Reading a designed protein interface, one mutation at a time

The target is an Immunity MXAN-0049 protein domain-containing protein from Bacteroidota, possibly one domain of a longer chain. Immunity proteins typically protect a bacterium from a toxin.

Target sequence: MYSLGPTTKKMEHKDFYLMSENYNRGSLNLIPKLHKELDINKLFRNEYVIDKTVEFIVNTGSKNFDMLNSGFPGVFLISKRLVDLLRKCNATGWDSIPTIIQGNEAIEYYLLTVTGRCSAIDYEMSESFLKAPFTTSGKSIEAKRGLYFDLKSWDGSDIFTPKESRFTFVTEKVKSLLLNSKVTNIAFENITKHEVY

The binder is a 76-residue minibinder made of four helices.

Starting binder sequence: MSLIEEVKEILKENNDDAEVAREKLVELFKKLSDDKELVAMAVNIFLKVLDGGEGPSSKEAKILKEFIERYEEKNA

Predicted structure:
Amino acid sequence: MYSLGPTTKKMEHKDFYLMSENYNRGSLNLIPKLHKELDINKLFRNEYVIDKTVEFIVNTGSKNFDMLNSGFPGVFLISKRLVDLLRKCNATGWDSIPTIIQGNEAIEYYLLTVTGRCSAIDYEMSESFLKAPFTTSGKSIEAKRGLYFDLKSWDGSDIFTPKESRFTFVTEKVKSLLLNSKVTNIAFENITKHEVY
Amino acid sequence: MSLIEEVKEILKENNDDAEVAREKLVELFKKLSDDKELVAMAVNIFLKVLDGGEGPSSKEAKILKEFIERYEEKNA
Repeated sequence: MYSLGPTTKKMEHKDFYLMSENYNRGSLNLIPKLHKELDINKLFRNEYVIDKTVEFIVNTGSKNFDMLNSGFPGVFLISKRLVDLLRKCNATGWDSIPTIIQGNEAIEYYLLTVTGRCSAIDYEMSESFLKAPFTTSGKSIEAKRGLYFDLKSWDGSDIFTPKESRFTFVTEKVKSLLLNSKVTNIAFENITKHEVY
Repeated sequence: MSLIEEVKEILKENNDDAEVAREKLVELFKKLSDDKELVAMAVNIFLKVLDGGEGPSSKEAKILKEFIERYEEKNA
């Protein structure tokens, strides 16, 4: 007679977080100088077989935070420190491309790419609601709450992106690692609480 | 015309040239703020929401609201 093995934990949407840059004042703000033959969506999704450095120019700011906005929505640069943290914990579902930042060449930054995958967001699963208008004279805004996907489609990666999006989803493991290591200029929001207009 | 509508027009008119679209957004938002850093943030956020179709974070929503309010005050 044998005992049942441990039950594999069933993941739920509330176990995942949207990771993004936090817009701290003084953060380096960059102008991308992407060669026009390159598609930023394919770079983000690690769909090129290339050994190329991606170039940027400093627009504003001077602080070398661990997470930077790249000037492309949903695409981030990460410090060498952040790269090393992800490698040390054996985080899966990501890679990186070296960058050059003209006007800030002393510190190594990498373009974060996401190789982990799940299905497209199913906005029919989201909660619909009326949100207060942006201004007092505006009208209420129809909005949706929750970035839900087919949980069976998740490839099990620690860092992953829904089909046809630039959302970077992470597990609790990654969120906790980065917060406990005091990674700078990074934000996490539970995907079930994220609002879309 | 609201700020959102004006940004959407710029994006539609320049849908094949992201660099030109970004330049026009910068020129528009410079009329609303002398703070270069805030202008740069706002351009990125409006691109995320209106071109990328993604929802803003709480911090991003505050910046969106601020620029929308400034536009309305200027055009009142």

The site on the target combines strand edges and loops. It offers aromatic residues (Y23, F134, F167, Y197), a positive charge at R25, and exposed backbone around N22 to G26 and at G71. In the starting model, binder I4, L64, K65 and I68 pack on target F134, while binder E37 pairs with target R25 and binder K59 reaches the backbone of target N22 and Y23. Every structure and outcome here is computed, not measured, and the binding predictions may be mistaken. Each candidate is compared with the parent, the best design so far.

The first candidate carries one mutation, I to W at position 45 in helix 3. What does a large aromatic side chain do here?

Result: it is strongly disfavored by the calculation, so the parent stays. I45 packs on target Y23, and W45 still does. Elsewhere, binder E19 loses its salt bridge with target K33, A40 its packing on N29, and K59 its hydrogen bond to the backbone of N22. Perhaps the bulkier ring fits only by disturbing its surroundings.

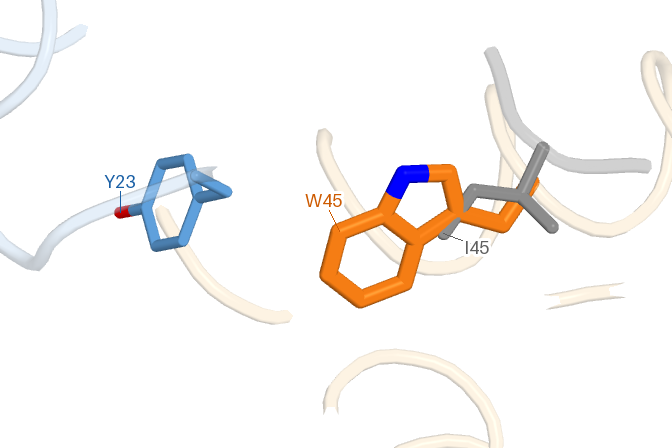
Close-up of I to W at position 45, with the old side chain in gray, the new one in orange and target residue Y23 in blue. These views use one predicted model apiece and draw its polar contacts as dashes; a bond that most other predictions lack is treated as absent in the text.

The second candidate combines E to M at position 37 and K to L at position 48, both in helix 3, with K to F at position 59 in helix 4. How does the parent take three charge-removing mutations?

Result: the set is predicted to be very harmful, and the parent is kept. In the parent, E37 has a salt bridge with target R25 and a hydrogen bond to the backbone of G26; K59 bonds to the backbone of N22 and Y23 and to N24; K48 only grazes P73. The new model is too uncertain to show replacement contacts. Lost polar partners may matter, but the mutations cannot be separated.

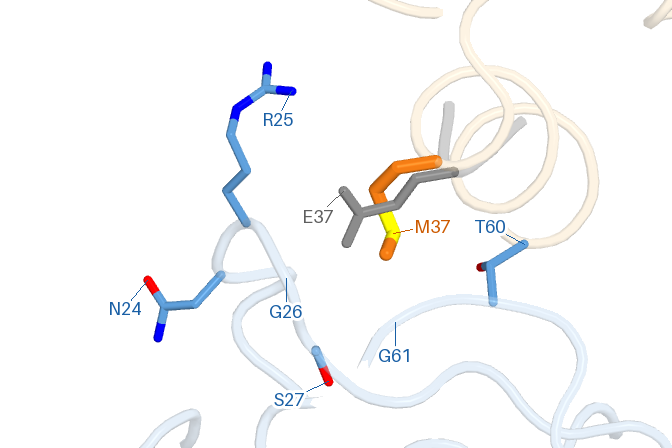
Close-up of E to M at position 37, with target residues N24, R25, G26, S27, T60 and G61.

What if position 59 changes alone, from K to A?

Result: this is expected to hurt, plainly though not drastically, and the parent is unchanged. K59's hydrogen bonds to target N22, Y23 and N24 and its packing on Y23 all go, and A59 makes no steady contact. Here the mutation stands alone, so the likely reason is simple: alanine has neither the length nor the charge of lysine.

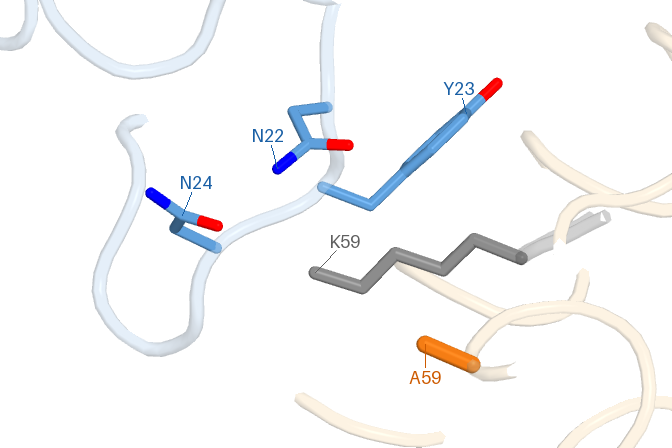
Close-up of K to A at position 59, with target residues N22, Y23 and N24.

The next candidate joins E to G at position 37 in helix 3, E to T at position 54 in the loop before helix 4, and I to L at position 68 in helix 4. Can the interface absorb all three?

Result: the calculation strongly disfavors them together, and the parent stands. They replace E37, with its links to target R25 and G26, E54, which packs on F167, and I68, which packs on F134 and T135. The new placement is not reliable enough to read. Glycine cannot supply E37's charge, but no single mutation can be blamed.

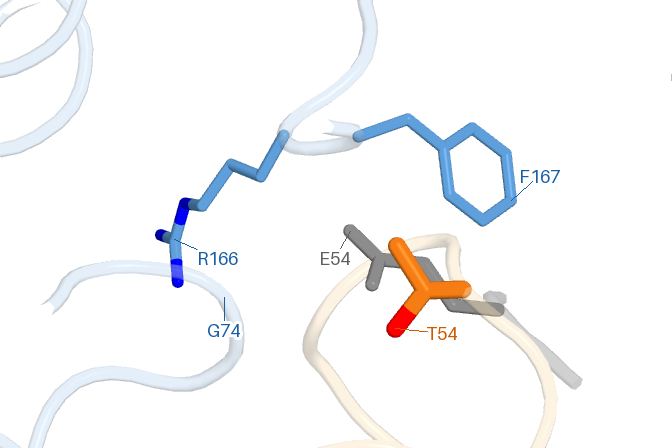
Close-up of E to T at position 54, with target residues G74, R166 and F167.

Would a charged side chain serve at loop position 55, through G to D?

Result: it is predicted to be harmful, and the parent is retained. G55 only brushes target H194, E195 and V196. D55 gains a good deal: a salt bridge with K131, a hydrogen bond to Y197, and a backbone-to-backbone hydrogen bond with E195. It also brings its negative charge close to that of E195, and this repulsion may offset the gains. More contacts do not guarantee a better prediction.

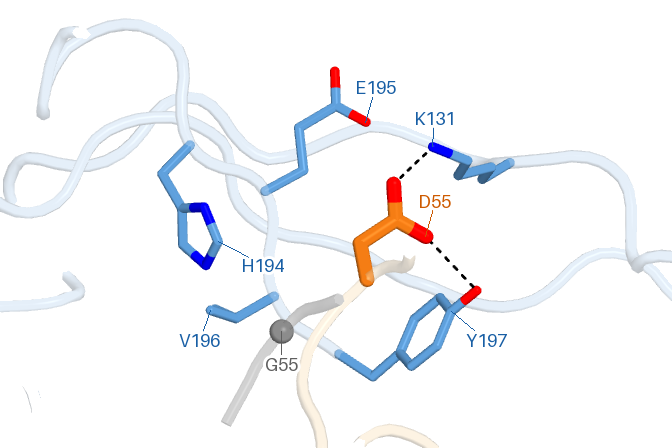
Close-up of G to D at position 55, with target residues K131, H194, E195, V196 and Y197.

Another candidate takes K to H at position 36 and A to T at position 40, both in helix 3, plus E to L at position 72 in helix 4. Does this mixture suit the site?

Result: no, it is strongly disfavored, and the parent does not change. Before the mutations, A40 packs on target N29, K36 lightly touches T60, and E72 lightly touches T135 and S137. The new model gives no dependable contacts, so the cause remains open.

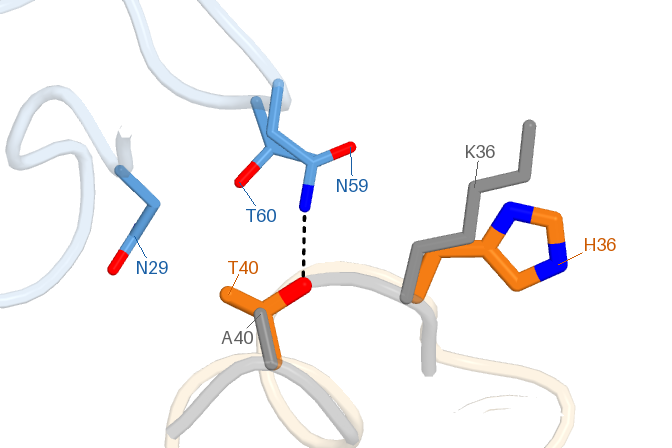
Close-up of A to T at position 40 and K to H at position 36, with target residues N29, N59 and T60.

At position 52, at the end of helix 3, G becomes I. What does a greasy side chain add there?

Result: the mutation is predicted to be very helpful, and this candidate becomes the parent. G52 has no steady contact, whereas I52 packs on target P73 and R166. Binder E54 also gains packing on L18. There are costs: E19 loses its salt bridge with K33, and K59 loses its packing on Y23 and its bond to the N22 backbone. The new nonpolar surface probably outweighs them.

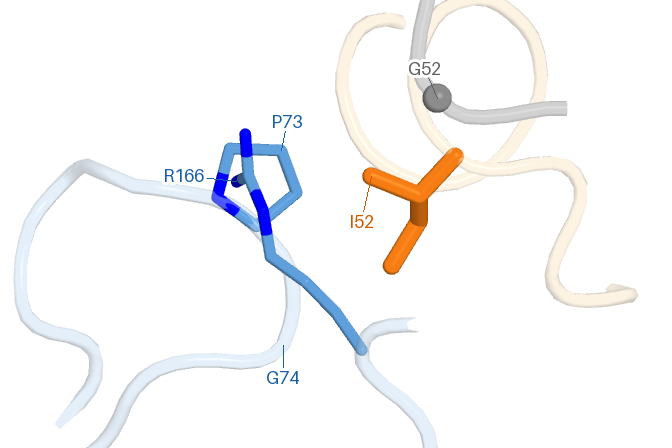
Close-up of G to I at position 52, with target residues P73, G74 and R166.

On the new parent, E to A at position 37 and L to P at position 47, in helix 3, arrive with L to K at position 64 in helix 4. Does the binding mode hold?

Result: it does not; the binder sits differently on the target, and the set is expected to hurt badly. The parent remains. E37's contacts with target R25 and G26, L47's packing on P73 and L64's packing on F134 all vanish. Proline commonly disrupts helices, which may contribute, but the three effects are tangled.

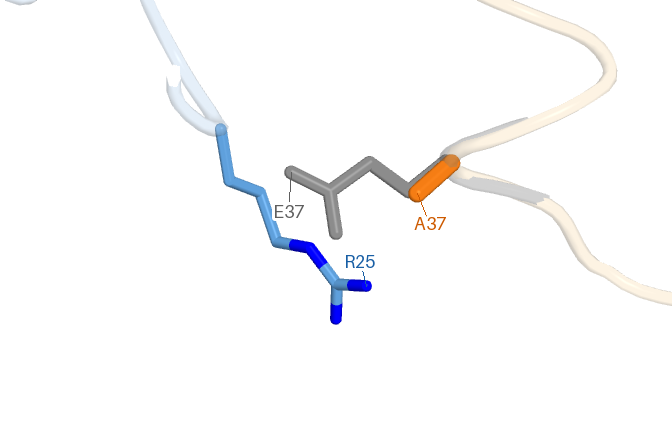
Close-up of E to A at position 37, the old binder laid onto the new pose, with target residue R25.

Now E to I at loop position 54 is paired with L to M at position 64 in helix 4. How do two nonpolar replacements fare?

Result: the pair is favored by the calculation and becomes the parent. E54 packs on target L18 and F167; I54 packs on R166 and F167. M64 keeps L64's packing on F134. Binder N44 gains a hydrogen bond to N69, K48 packs on P73, and V49 packs on Y197, while R22 loses its packing on G71. A nonpolar residue plausibly suits F167 better than a charged one, though the pair is not separated.

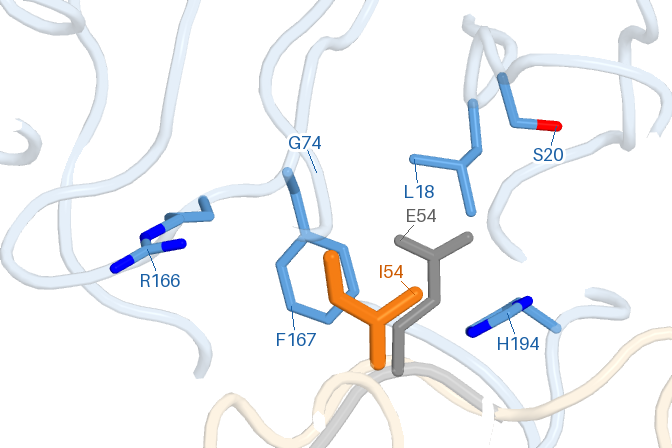
Close-up of E to I at position 54, with target residues L18, S20, G74, R166, F167 and H194.

In helix 4, E becomes F at position 60. Does an aromatic side chain improve this spot?

Result: it is predicted to be very harmful, leaving the parent in place. Both E60 and F60 pack on target Y23. R22 regains packing on G71 and K48 gains a salt bridge with E21, but I54 loses R166 and K65 loses its hydrogen bond to the F134 backbone. These mixed changes do not explain so large a drop.

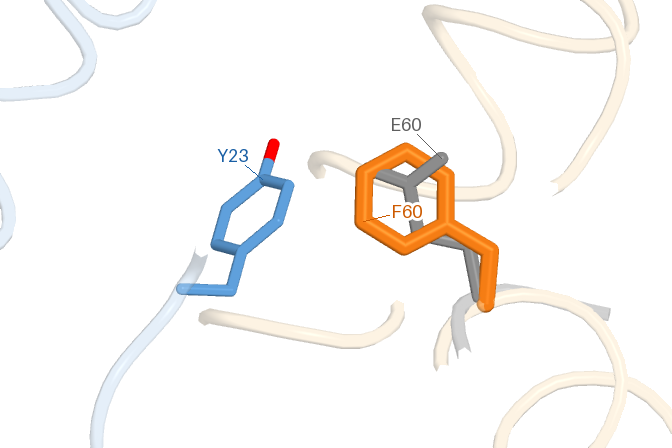
Close-up of E to F at position 60, with target residue Y23.

Three mutations come next: I to V at position 4 in helix 1, E to L at position 37 in helix 3, and P to L at position 56 in the loop. Can nonpolar side chains fill all three places?

Result: the calculation strongly disfavors the combination, so the parent stays. I4 packs on target F134, E37 pairs with R25 and bonds to the G26 backbone, and P56 packs on Y197. What replaces these contacts cannot be read with confidence. Leucine cannot pair with R25's charge, but the other mutations may also contribute.

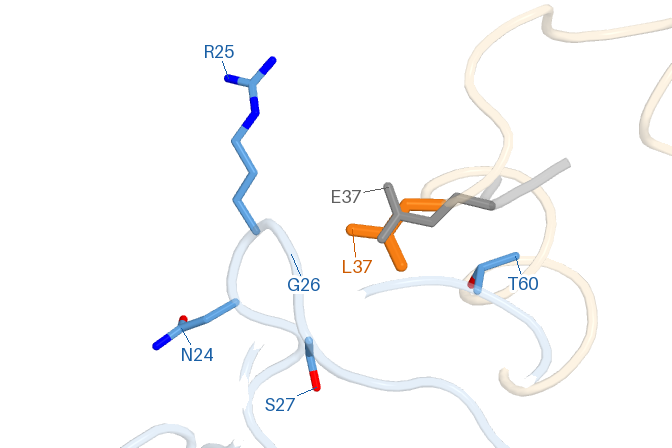
Close-up of E to L at position 37, with target residues N24, R25, G26, S27 and T60.

What follows from E to Q at position 19 in helix 2 and K to M at position 36 in helix 3?

Result: together they are predicted to be harmless, with essentially no change, and the parent is kept. Binder E19 only grazes target K36, and Q19 touches nothing steadily. Binder K36 packs on target T60, while M36 merely grazes it. These contacts appear to carry little weight.

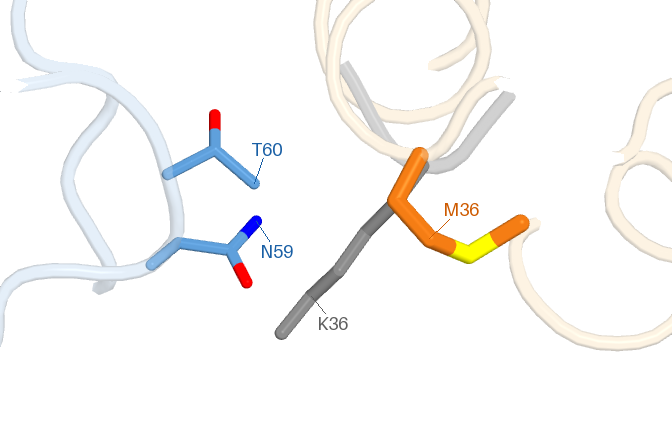
Close-up of K to M at position 36, with target residues N59 and T60.

Is there room for a charge at position 26 in helix 2, through V to K?

Result: the mutation is expected to hurt, and the parent is unchanged. V26 has no steady target contact, and K26 only grazes N59. The interface does not explain the loss; a nonpolar residue may matter to the binder's own packing.

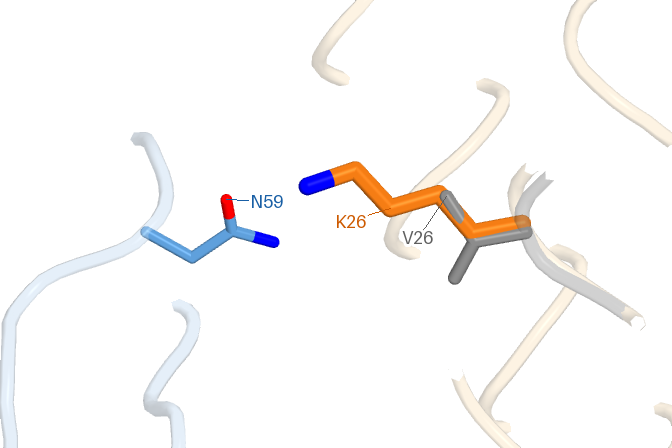
Close-up of V to K at position 26, with target residue N59.

This candidate carries R to L at position 22 in helix 2, with L to V at position 38 and V to A at position 49, both in helix 3. What do the smaller or uncharged side chains do?

Result: the set is disfavored, and the parent stays. R22's hydrogen bond to the target G71 backbone disappears, as expected for leucine. V38 grazes R25 as L38 does, and A49 still packs on Y197. I54 loses R166, despite new polar contacts from N44 and K48 to E21 and from the G53 backbone to H194. The loss at R22 is a plausible cause, not an isolated one.

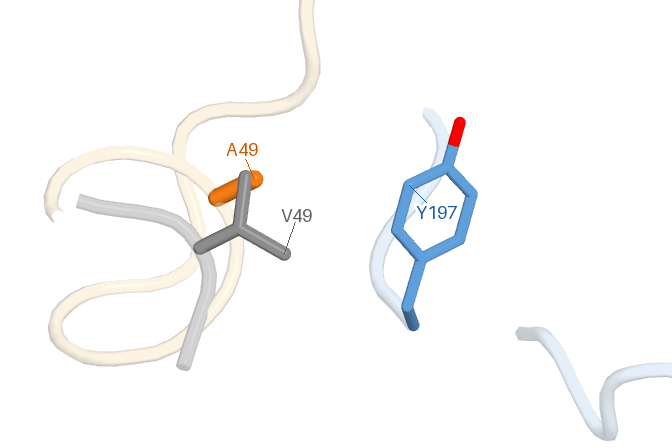
Close-up of V to A at position 49, with target residue Y197.

Finally, L to I at position 11 in helix 1, A to E at position 18 in helix 2, and L to Y at position 50 in helix 3 are made together. What do they bring?

Result: they are predicted to be helpful, and this candidate replaces the parent. A18 touches nothing steadily, but E18 packs on target F72 and forms a salt bridge with R166. Binder E19 also packs on F72. Y50 only grazes F134 and Y197, and I11 has no steady contact. The new charge pairing is the clearest likely gain, though the mutations are not tested apart.

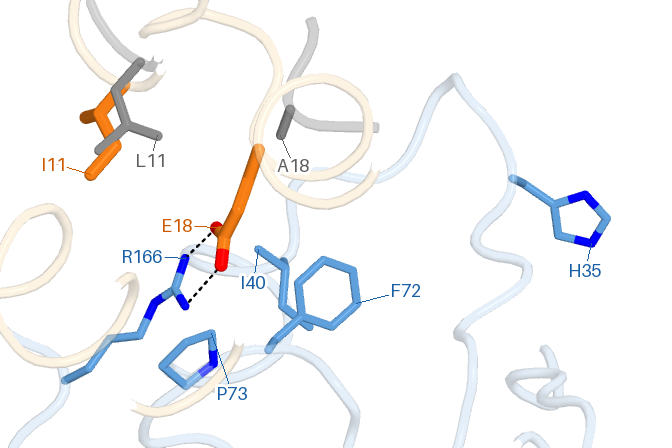
Close-up of A to E at position 18 and L to I at position 11, with target residues H35, I40, F72, P73 and R166.

This last candidate is the overall best, strongly favored over the starting design, with a confidently modelled interface.

Final binder sequence: MSLIEEVKEIIKENNDDEEVAREKLVELFKKLSDDKELVAMAVNIFLKVYDIGIGPSSKEAKIMKEFIERYEEKNA

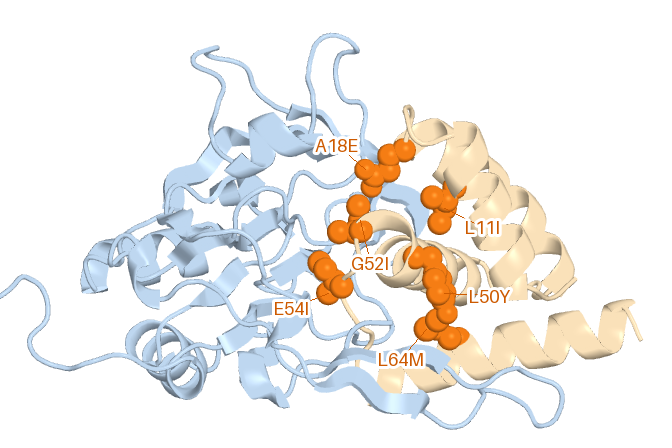
The whole final complex, with the target in pale blue, the binder in pale orange and the side chains that differ from the start as orange spheres.

What does this target want from a binder? The predictions favor a negative charge at position 37, facing target R25 and the G26 backbone: M, G, A and L all appear in strongly disfavored sets, though never alone. They favor K at 59, where A alone is harmful, and R at 22 to reach the G71 backbone, with less certainty. Nonpolar I at 52 is the best-supported gain, covering P73 and R166. I at 54 fits beside R166 and F167, and E at 18 can pair with R166, but both arrive in groups. Around F134, nonpolar I4, M64 and I68 provide packing, alongside K65.

The predictions advise against W at 45, F at 60, and D at 55 near target E195. They also caution that an added contact is not automatically a gain, and that a residue far from the target, such as V26, can still matter.